# Mutating a minibinder against mouse Contactin-5

The target was a fibronectin type-III domain of mouse Contactin-5.

Target sequence: PPGVVIVEEITESTATLSWSPATDNHSPISSYNLQARSPFSLGWQTVKTVPEVITGDMESAMAVDLNPWVEYEFRVVATNPIGTGDPSIPSRMIRTNEA

Starting binder sequence: SKRRRAIRFAYDYLTKAYKVMVKYLKENPKATKEDVKKLFDFIYESLKTSKEFAGLIDSEEEAEELLKAAKERIAEMEAELLQ

In silico complex, binder last:
């Protein structure tokens, strides 16, 4: 799995995130899927990111369209041609800024 | 039945989400009507994409019925909170 997700910067609607690359386990990583959990969600939900597609060579992305003043945890899941790996350890819980 | 469990699942989630929304509004008095609408849209999408909820539903027609009912319930909750 990828390394623990670090929240580098947060605004009222975005979070800039980084992680250590996942090991490829015999296949190169094709992409990452960024997920978030909050008090309003049923478990982990895929979040919209910039760039929209997170390629396997990337170690950072920005979650967008987040709700203001909401506590979030973030994780990433790597996908290779064989399938989807185990998720990263989630980030620390952090609240988006007020709008 | 499976259908009763699906209805109960959606009801329990929406009730819990409503309570979370009430707390959110008390803690964030600067929240706008648009903020509330976006959160209810998110609540709906969370239910719609839930694998656990999907696992309780046998047909696309039943899923459509339940999601429509959930959206109507959310509209009622939204109207209640924004008055």
């Amino acid at each position: 799995p990828p390394g623990v997700v670090i929240v580098e910067e947060i605004t009222e609607s975005t979070a800039t995130l980084s992680w250590s690359p996942a090991t490829d386990n015999h296949s190169p990583i094709s992409s990452y899927n960024l997920q978030a959990r909050s008090p309003f969600s049923l478990g982990w939900q895929t979040v919209k990111t910039v760039p929209e597609v997170i390629t396997g060579d990337m170690e950072s992305a920005m979650a967008v369209d987040l709700n203001p003043w909401v506590e979030y945890e973030f994780r990433v899941v790597a996908t290779n041609p064989i399938g989807t790996g185990d998720p990263s350890i989630p980030s620390r819980m952090i609240r988006t800024n007020e709008a | 039945s499976k259908r009763r469990r699906a209805i109960r699942f959606a009801y329990d989630y929406l009730t819990k989400a409503y309570k979370v929304m009430v707390k959110y509004l008390k803690e964030n008095p600067k929240a706008t009507k648009e903020d509330v609408k976006k959160l209810f849209d998110f609540i709906y999408e969370s239910l719609k994409t839930s694998k656990e909820f999907a696992g309780l539903i046998d047909s696309e027609e039943e899923a459509e019925e339940l999601l429509k009912a959930a959206k109507e319930r959310i509209a009622e909750m939204e109207a209640e909170l924004l008055q």

All structures and changes in binding described here were computed, not measured.

## Step 1: Asn28Ala and Lys38Ala

The Asn28Ala/Lys38Ala variant looked, by prediction, like a far worse binder than the reference, meaning the best design so far (here the starting sequence). The binder's loop residue Asn28 had packed against target Trp69, while Lys38, in its second helix, had grazed target Leu66 and Asn67. The variant could not be placed reliably on the target, and the two mutations' effects could not be separated.

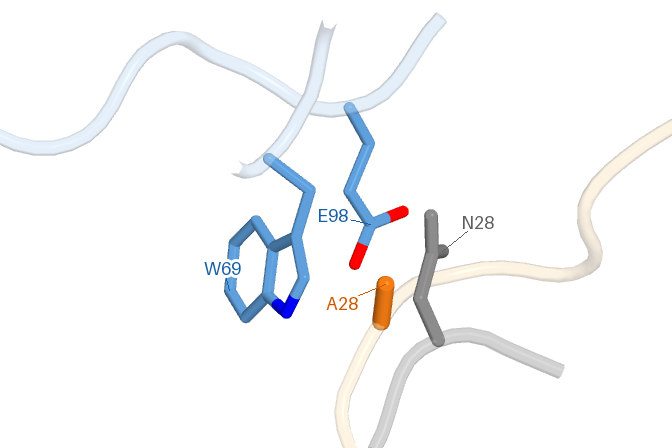
Asn28Ala near target Trp69 and Glu98, overlaid on the reference pose, with the old side chain gray, the new one orange and target residues blue. Throughout, dashed lines are the polar contacts of just the one model drawn; some don't hold up in repeat predictions, and the text doesn't count them.

## Step 2: Tyr24Ile and Lys38Phe

After Tyr24Ile and Lys38Phe, the predicted affinity was much lower, and no dependable complex emerged. Tyr24, in the binder's first helix, had lain against target Phe40, Trp69 and Val70 and hydrogen-bonded to the backbone of Pro68. Isoleucine has neither the ring nor the hydroxyl for that role, a plausible cost, although the phenylalanine replacing Lys38 may also have contributed.

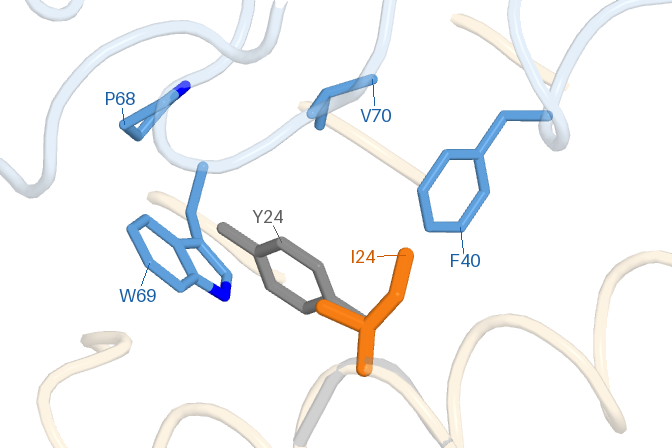
Tyr24Ile overlaid on the reference pose, with target Phe40, Pro68, Trp69 and Val70.

## Step 3: Leu39Val and Ser46Phe

With Leu39Val and Ser46Phe, the binder was predicted to hold the target far less tightly than the reference did. In its second helix, Leu39 had rested on target Phe40 and Asn67, and Ser46 had hydrogen-bonded to target Gln45 and the Leu42 backbone. Valine has a shorter reach, while phenylalanine puts a bulky ring where a small hydroxyl was. Either might explain why the binding mode became uncertain.

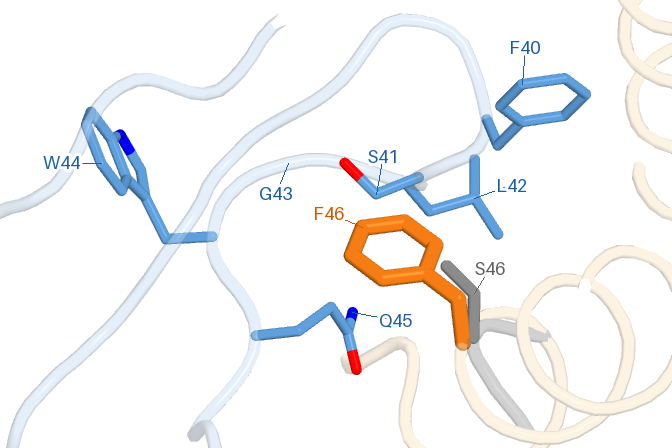
Ser46Phe overlaid on the reference pose, with the target stretch from Phe40 to Gln45.

## Step 4: Lys38Ala

The Lys38Ala variant's modelled binding fell far short of the reference's, with no trustworthy pose. This mutation alone was therefore enough to give a loss like that in step 1. The binder's lysine had only brushed target Leu66 and Asn67, so its contacts did not account for so large an effect.

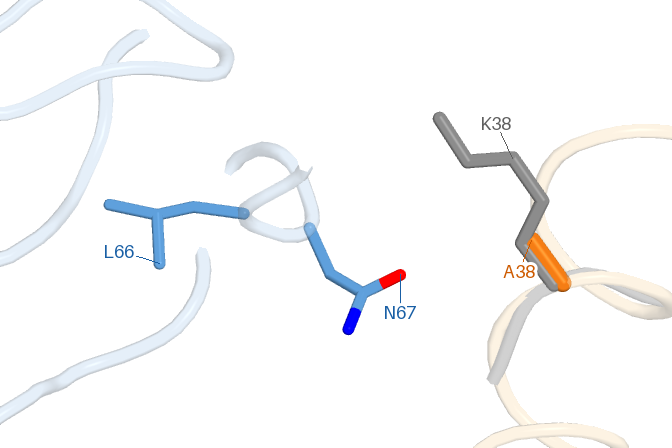
Lys38Ala overlaid on the reference pose, with target Leu66 and Asn67.

## Step 5: Lys30Ala and Leu47Met

The Lys30Ala/Leu47Met variant's affinity was estimated to be far below that of the reference. The binder's loop residue Lys30 had made glancing contact with target Glu98, and Leu47, in the second helix, had packed on target Leu42. Alanine removes a positive charge near an acid, and methionine is more flexible than leucine, but without a reliable complex neither explanation could be checked.

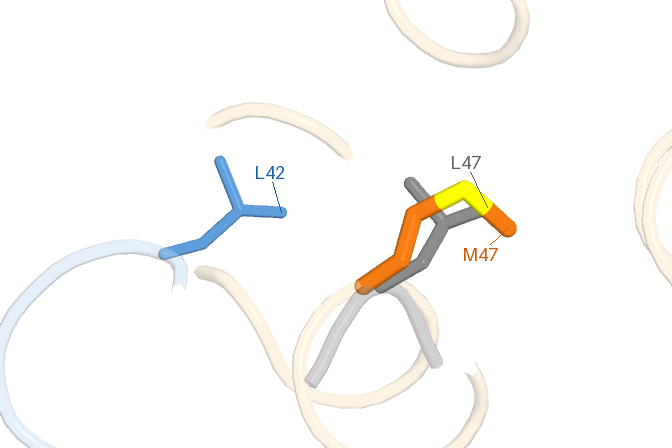
Leu47Met overlaid on the reference pose, with target Leu42.

## Step 6: Asp35Glu

The Asp35Glu variant looked like a much weaker binder in the prediction, which settled on no convincing pose. Asp35, in the binder's second helix, had sat just within reach of target Pro68 and Ala99. Glutamate keeps the charge and adds a methylene group. A longer acid may have fitted poorly beside these nonpolar side chains, though such faint contacts were thin evidence.

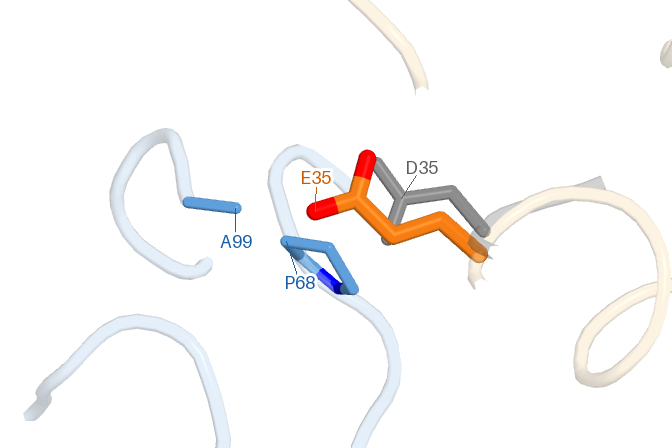
Asp35Glu overlaid on the reference pose, with target Pro68 and Ala99.

## Step 7: Lys38Glu

After Lys38Glu, the computed affinity dropped sharply and the binder's placement became unreliable. The mutation reversed a charge beside target Leu66 and Asn67. Neither is charged, and the lysine had hardly engaged them, so the contacts again left the loss unexplained.

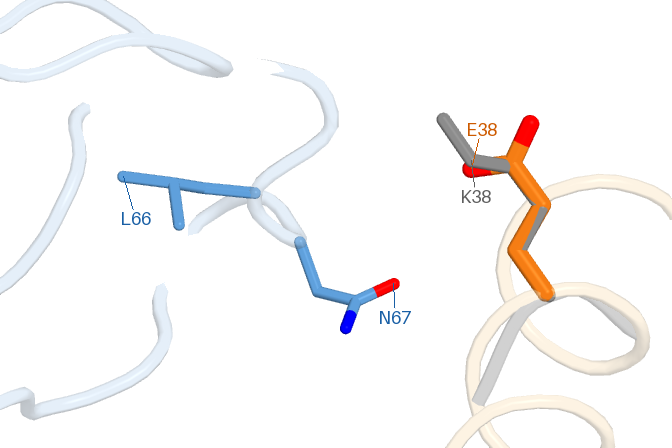
Lys38Glu overlaid on the reference pose, with target Leu66 and Asn67.

## Step 8: Lys30Asn

The Lys30Asn variant was expected to bind much less tightly than the reference, and it lacked a credible pose. Like alanine in step 5, asparagine removed the binder's positive charge near target Glu98. A lost electrostatic attraction would fit both results, but the original contact was marginal.

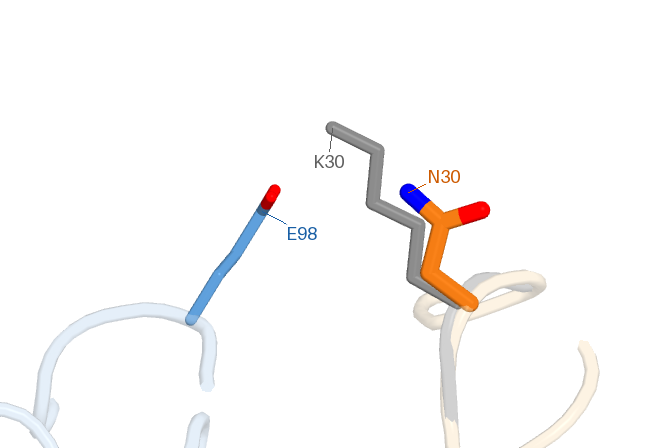
Lys30Asn overlaid on the reference pose, with target Glu98.

## Step 9: Asp35Glu and Leu39Ala

The Asp35Glu/Leu39Ala variant's predicted binding lagged far behind the reference's, again without a well-defined complex. Alanine removed most of the binder side chain that had covered target Phe40 and Asn67. However, Asp35Glu, beside target Pro68 and Ala99, had already caused a large loss alone, so little could be learned about Leu39.

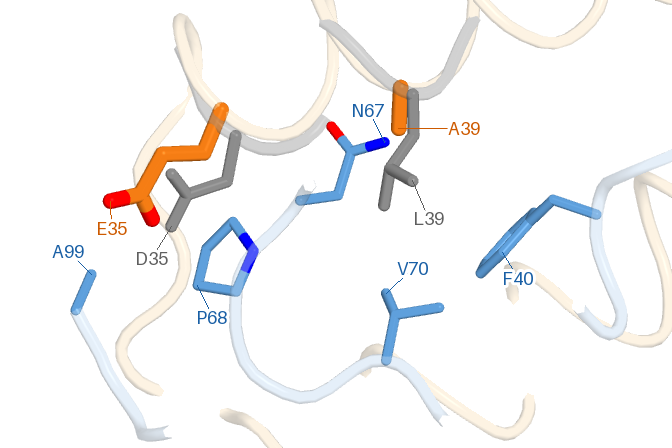
Leu39Ala and Asp35Glu overlaid on the reference pose, with target Phe40, Asn67, Pro68, Val70 and Ala99.

## Step 10: Tyr24Trp and Leu39Asn

The Tyr24Trp/Leu39Asn variant's affinity was estimated to be lower than that of the reference. The binder's Trp24 kept the tyrosine's packing on target Phe40, Trp69 and Val70 and its bond to the Pro68 backbone, adding another to the Trp69 backbone. Binder Asn39 still touched target Phe40 and Asn67 and now hydrogen-bonded to the latter. Binder Tyr13, Asp35 and Phe42 also gained packing on target Phe40, Pro68 and Gln45, respectively.

These extra contacts did not explain the decline. Placing a polar amide against the target's Phe40 ring may have cost more than the new bonds repaid, or tryptophan may have fitted less comfortably. The starting design remained the reference.

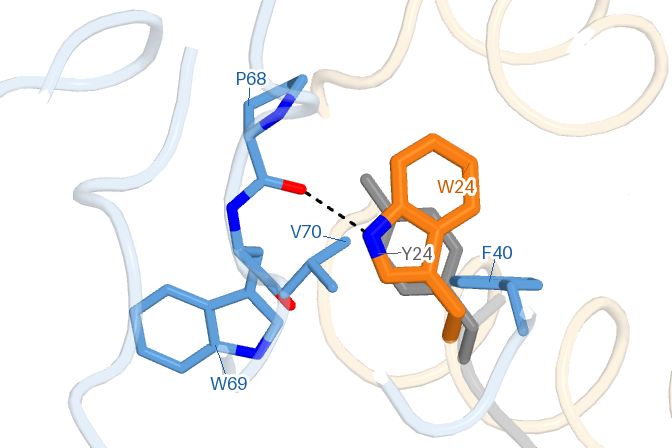
Tyr24Trp with target Phe40, Pro68, Trp69 and Val70.

## Step 11: Met21Gln and Phe42Ile

The Met21Gln/Phe42Ile variant looked like a far poorer binder when modelled, and its pose was uncertain. From the binder's first and second helices, Met21 and Phe42 had both packed on target Phe40, with Phe42 also meeting Ser41. One mutation added polarity and the other removed an aromatic ring, so the pair probably weakened the hydrophobic pocket around target Phe40.

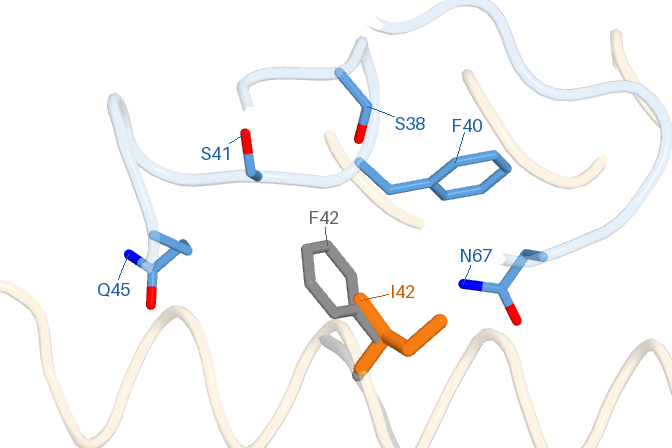
Phe42Ile overlaid on the reference pose, with target Ser38, Phe40, Ser41, Gln45 and Asn67.

## Step 12: Tyr13Leu

After Tyr13Leu, the expected affinity was much lower, with no reliable pose. Tyr13, in the binder's first helix, had packed on target Leu42 and hydrogen-bonded to the backbone of Phe40. Leucine is hydrophobic but shorter, and its side chain cannot form that bond. The position therefore seemed to need tyrosine's reach, its hydroxyl or both.

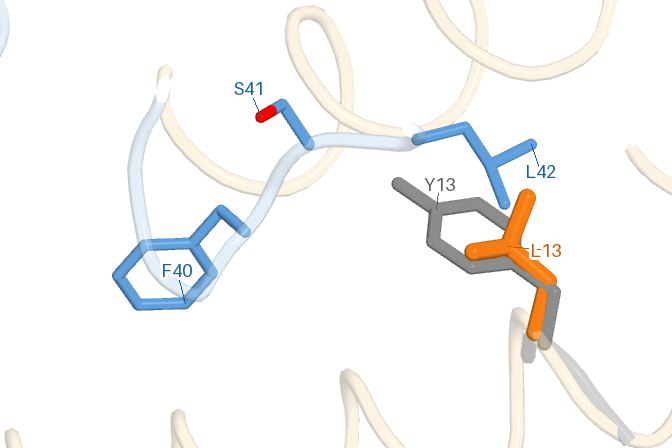
Tyr13Leu overlaid on the reference pose, with target Phe40, Ser41 and Leu42.

## Step 13: Tyr18His and Asn28Ala

The Tyr18His/Asn28Ala variant was predicted to bind more tightly than the reference. Position 18, in the binder's first helix, had no consistent target contact before or after. Binder Ala28 packed on target Trp69 as asparagine had, and neighbouring Pro29 now joined it. Binder Tyr13 also gained packing on target Ser41, while binder Lys16 formed a hydrogen bond to that serine's backbone.

A small nonpolar residue may have let the binder's loop settle against the target's indole ring, but an indirect effect of His18 could not be excluded. Both mutations were carried forward in the new reference.

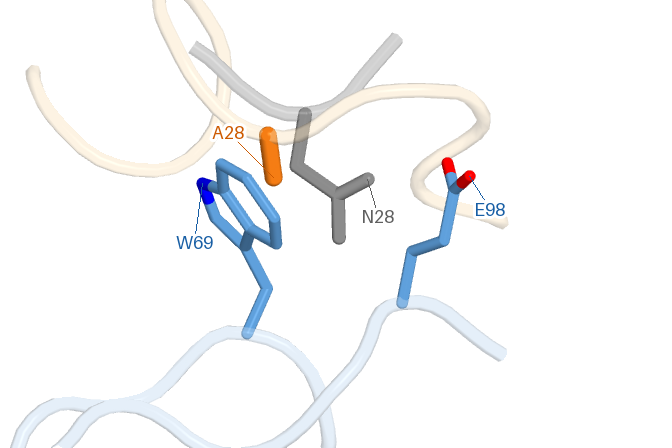
Asn28Ala with target Trp69 and Glu98.

## Step 14: Asp35Gly

The Asp35Gly variant outperformed the reference in predicted binding. In that reference, binder Asp35 had packed on target Pro68. Glycine made no lasting contact, and binder Tyr13 lost its packing on target Ser41, so added contacts were not the explanation. Together with step 6, this suggested that an acid was a burden beside the target's proline: lengthening it hurt, and removing it helped. This variant became the reference.

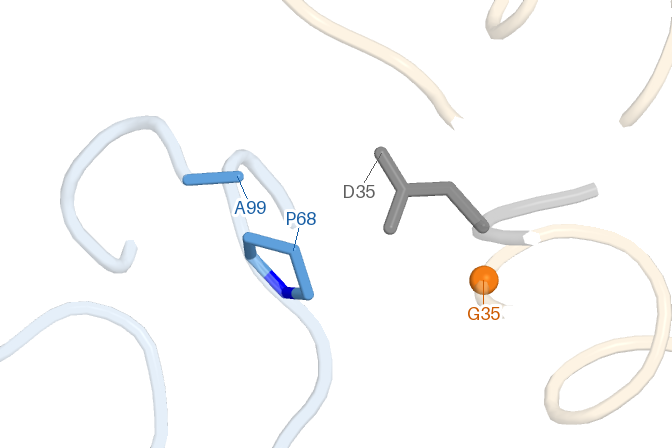
Asp35Gly with target Pro68 and Ala99.

## Step 15: Lys16Gln and Val20Phe

The Lys16Gln/Val20Phe variant's affinity was estimated to be below that of the reference. In the binder's first helix, Gln16 lost the lysine's hydrogen bond to the target Ser41 backbone, while Phe20 packed on target Pro39 and Phe40 as valine had. Binder Ser46 and Leu47 gained contacts with target Leu42, but binder Tyr24 lost target Phe40 and Val70, and binder Lys38 lost target Asn67. The larger ring may have shifted the binder, though the missing bond could equally have mattered.

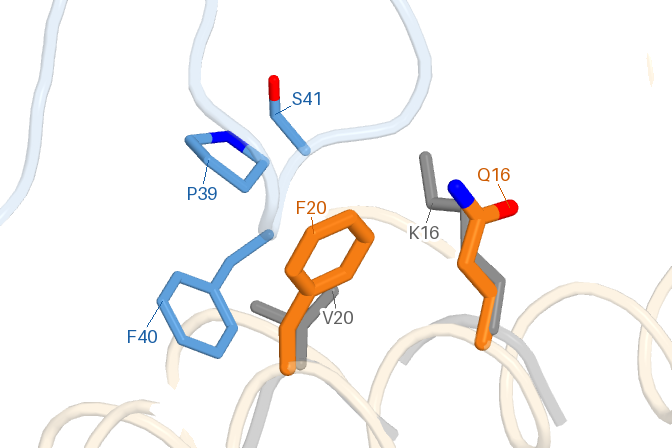
Val20Phe and Lys16Gln with target Pro39, Phe40 and Ser41.

## Step 16: Lys38Ala

This time, the Lys38Ala variant looked like neither a better nor a worse binder than the reference in the prediction, and it was not adopted. The binder's lysine had packed on target Asn67, which alanine only skimmed. The same mutation had been very costly in step 4, so its effect depended on the surrounding sequence. Perhaps the improved interface could absorb a change that the starting one could not.

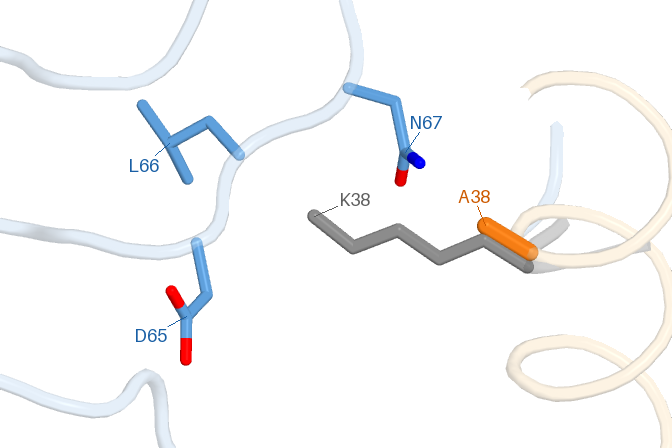
Lys38Ala with target Asp65, Leu66 and Asn67.

## Step 17: Lys16Glu and Tyr24Phe

After Lys16Glu and Tyr24Phe, the predicted affinity was lower. Binder Glu16 lost the bond to the target Ser41 backbone. Binder Phe24 stayed on target Phe40 and Trp69 but lost Val70 and, lacking a hydroxyl, the bond to the Pro68 backbone. New contacts from binder Leu47 to target Leu42 and binder Thr49 to target Gln45 did not compensate. Either lost hydrogen bond could have been responsible, and the reference was retained.

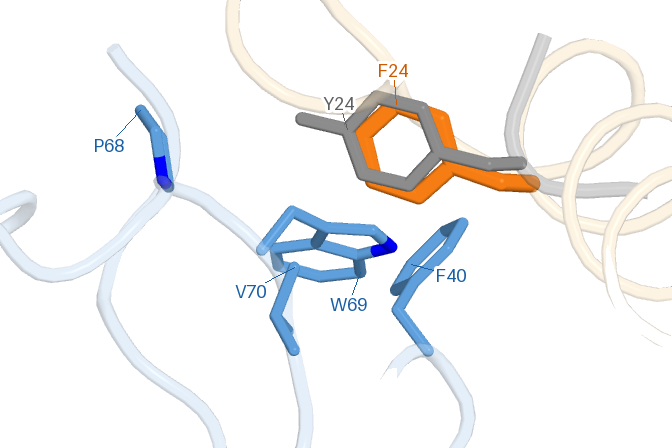
Tyr24Phe with target Phe40, Pro68, Trp69 and Val70.

## The final design

The best design came from step 14 and carried Tyr18His, Asn28Ala and Asp35Gly. It was predicted to bind far better than the starting design, with a confidently modelled interface.

Final binder sequence: SKRRRAIRFAYDYLTKAHKVMVKYLKEAPKATKEGVKKLFDFIYESLKTSKEFAGLIDSEEEAEELLKAAKERIAEMEAELLQ

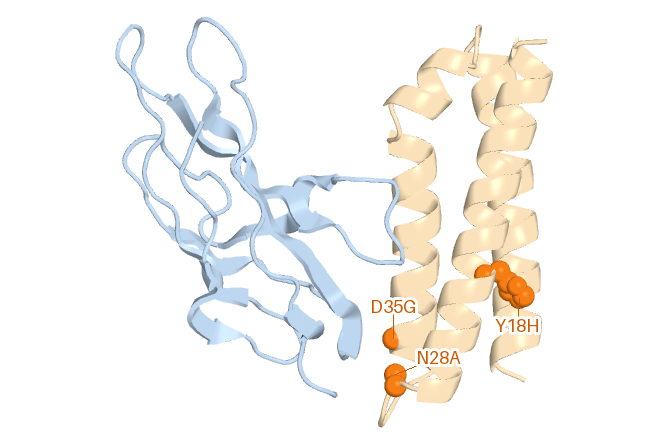
The final complex, with the target pale blue, the binder pale orange and the side chains that differ from the start as orange spheres.

## What this target wants from a binder

The predictions favored a hydrophobic pocket around the target's loop residue Phe40, built from binder Val20, Met21, Tyr24, Leu39, Phe42 and Ile43. Binder Phe9 and Tyr13 covered target Leu42, while Tyr24, Ala28 and Pro29 covered target Trp69. Variants that made the pocket more polar or changed the size of its side chains fared worse, though always with two mutations at once.

Around this core, the models favored side chains able to hydrogen-bond to the target's backbone: binder Tyr13 to Phe40, Lys16 to Ser41 and Tyr24 to Pro68. The binder's small, polar Ser46 added a bond to target Gln45. Of these positions, only Tyr13 was tested alone.

At the binder's edge, the predictions favored glycine over an acid at position 35 and, paired with His18, alanine at 28. They argued against removing the lysine at 30, whereas the lysine at 38 became dispensable in the improved design. They gave no reason to pursue extra contacts for their own sake, since added hydrogen bonds accompanied predicted losses, and removing a side chain brought a predicted gain.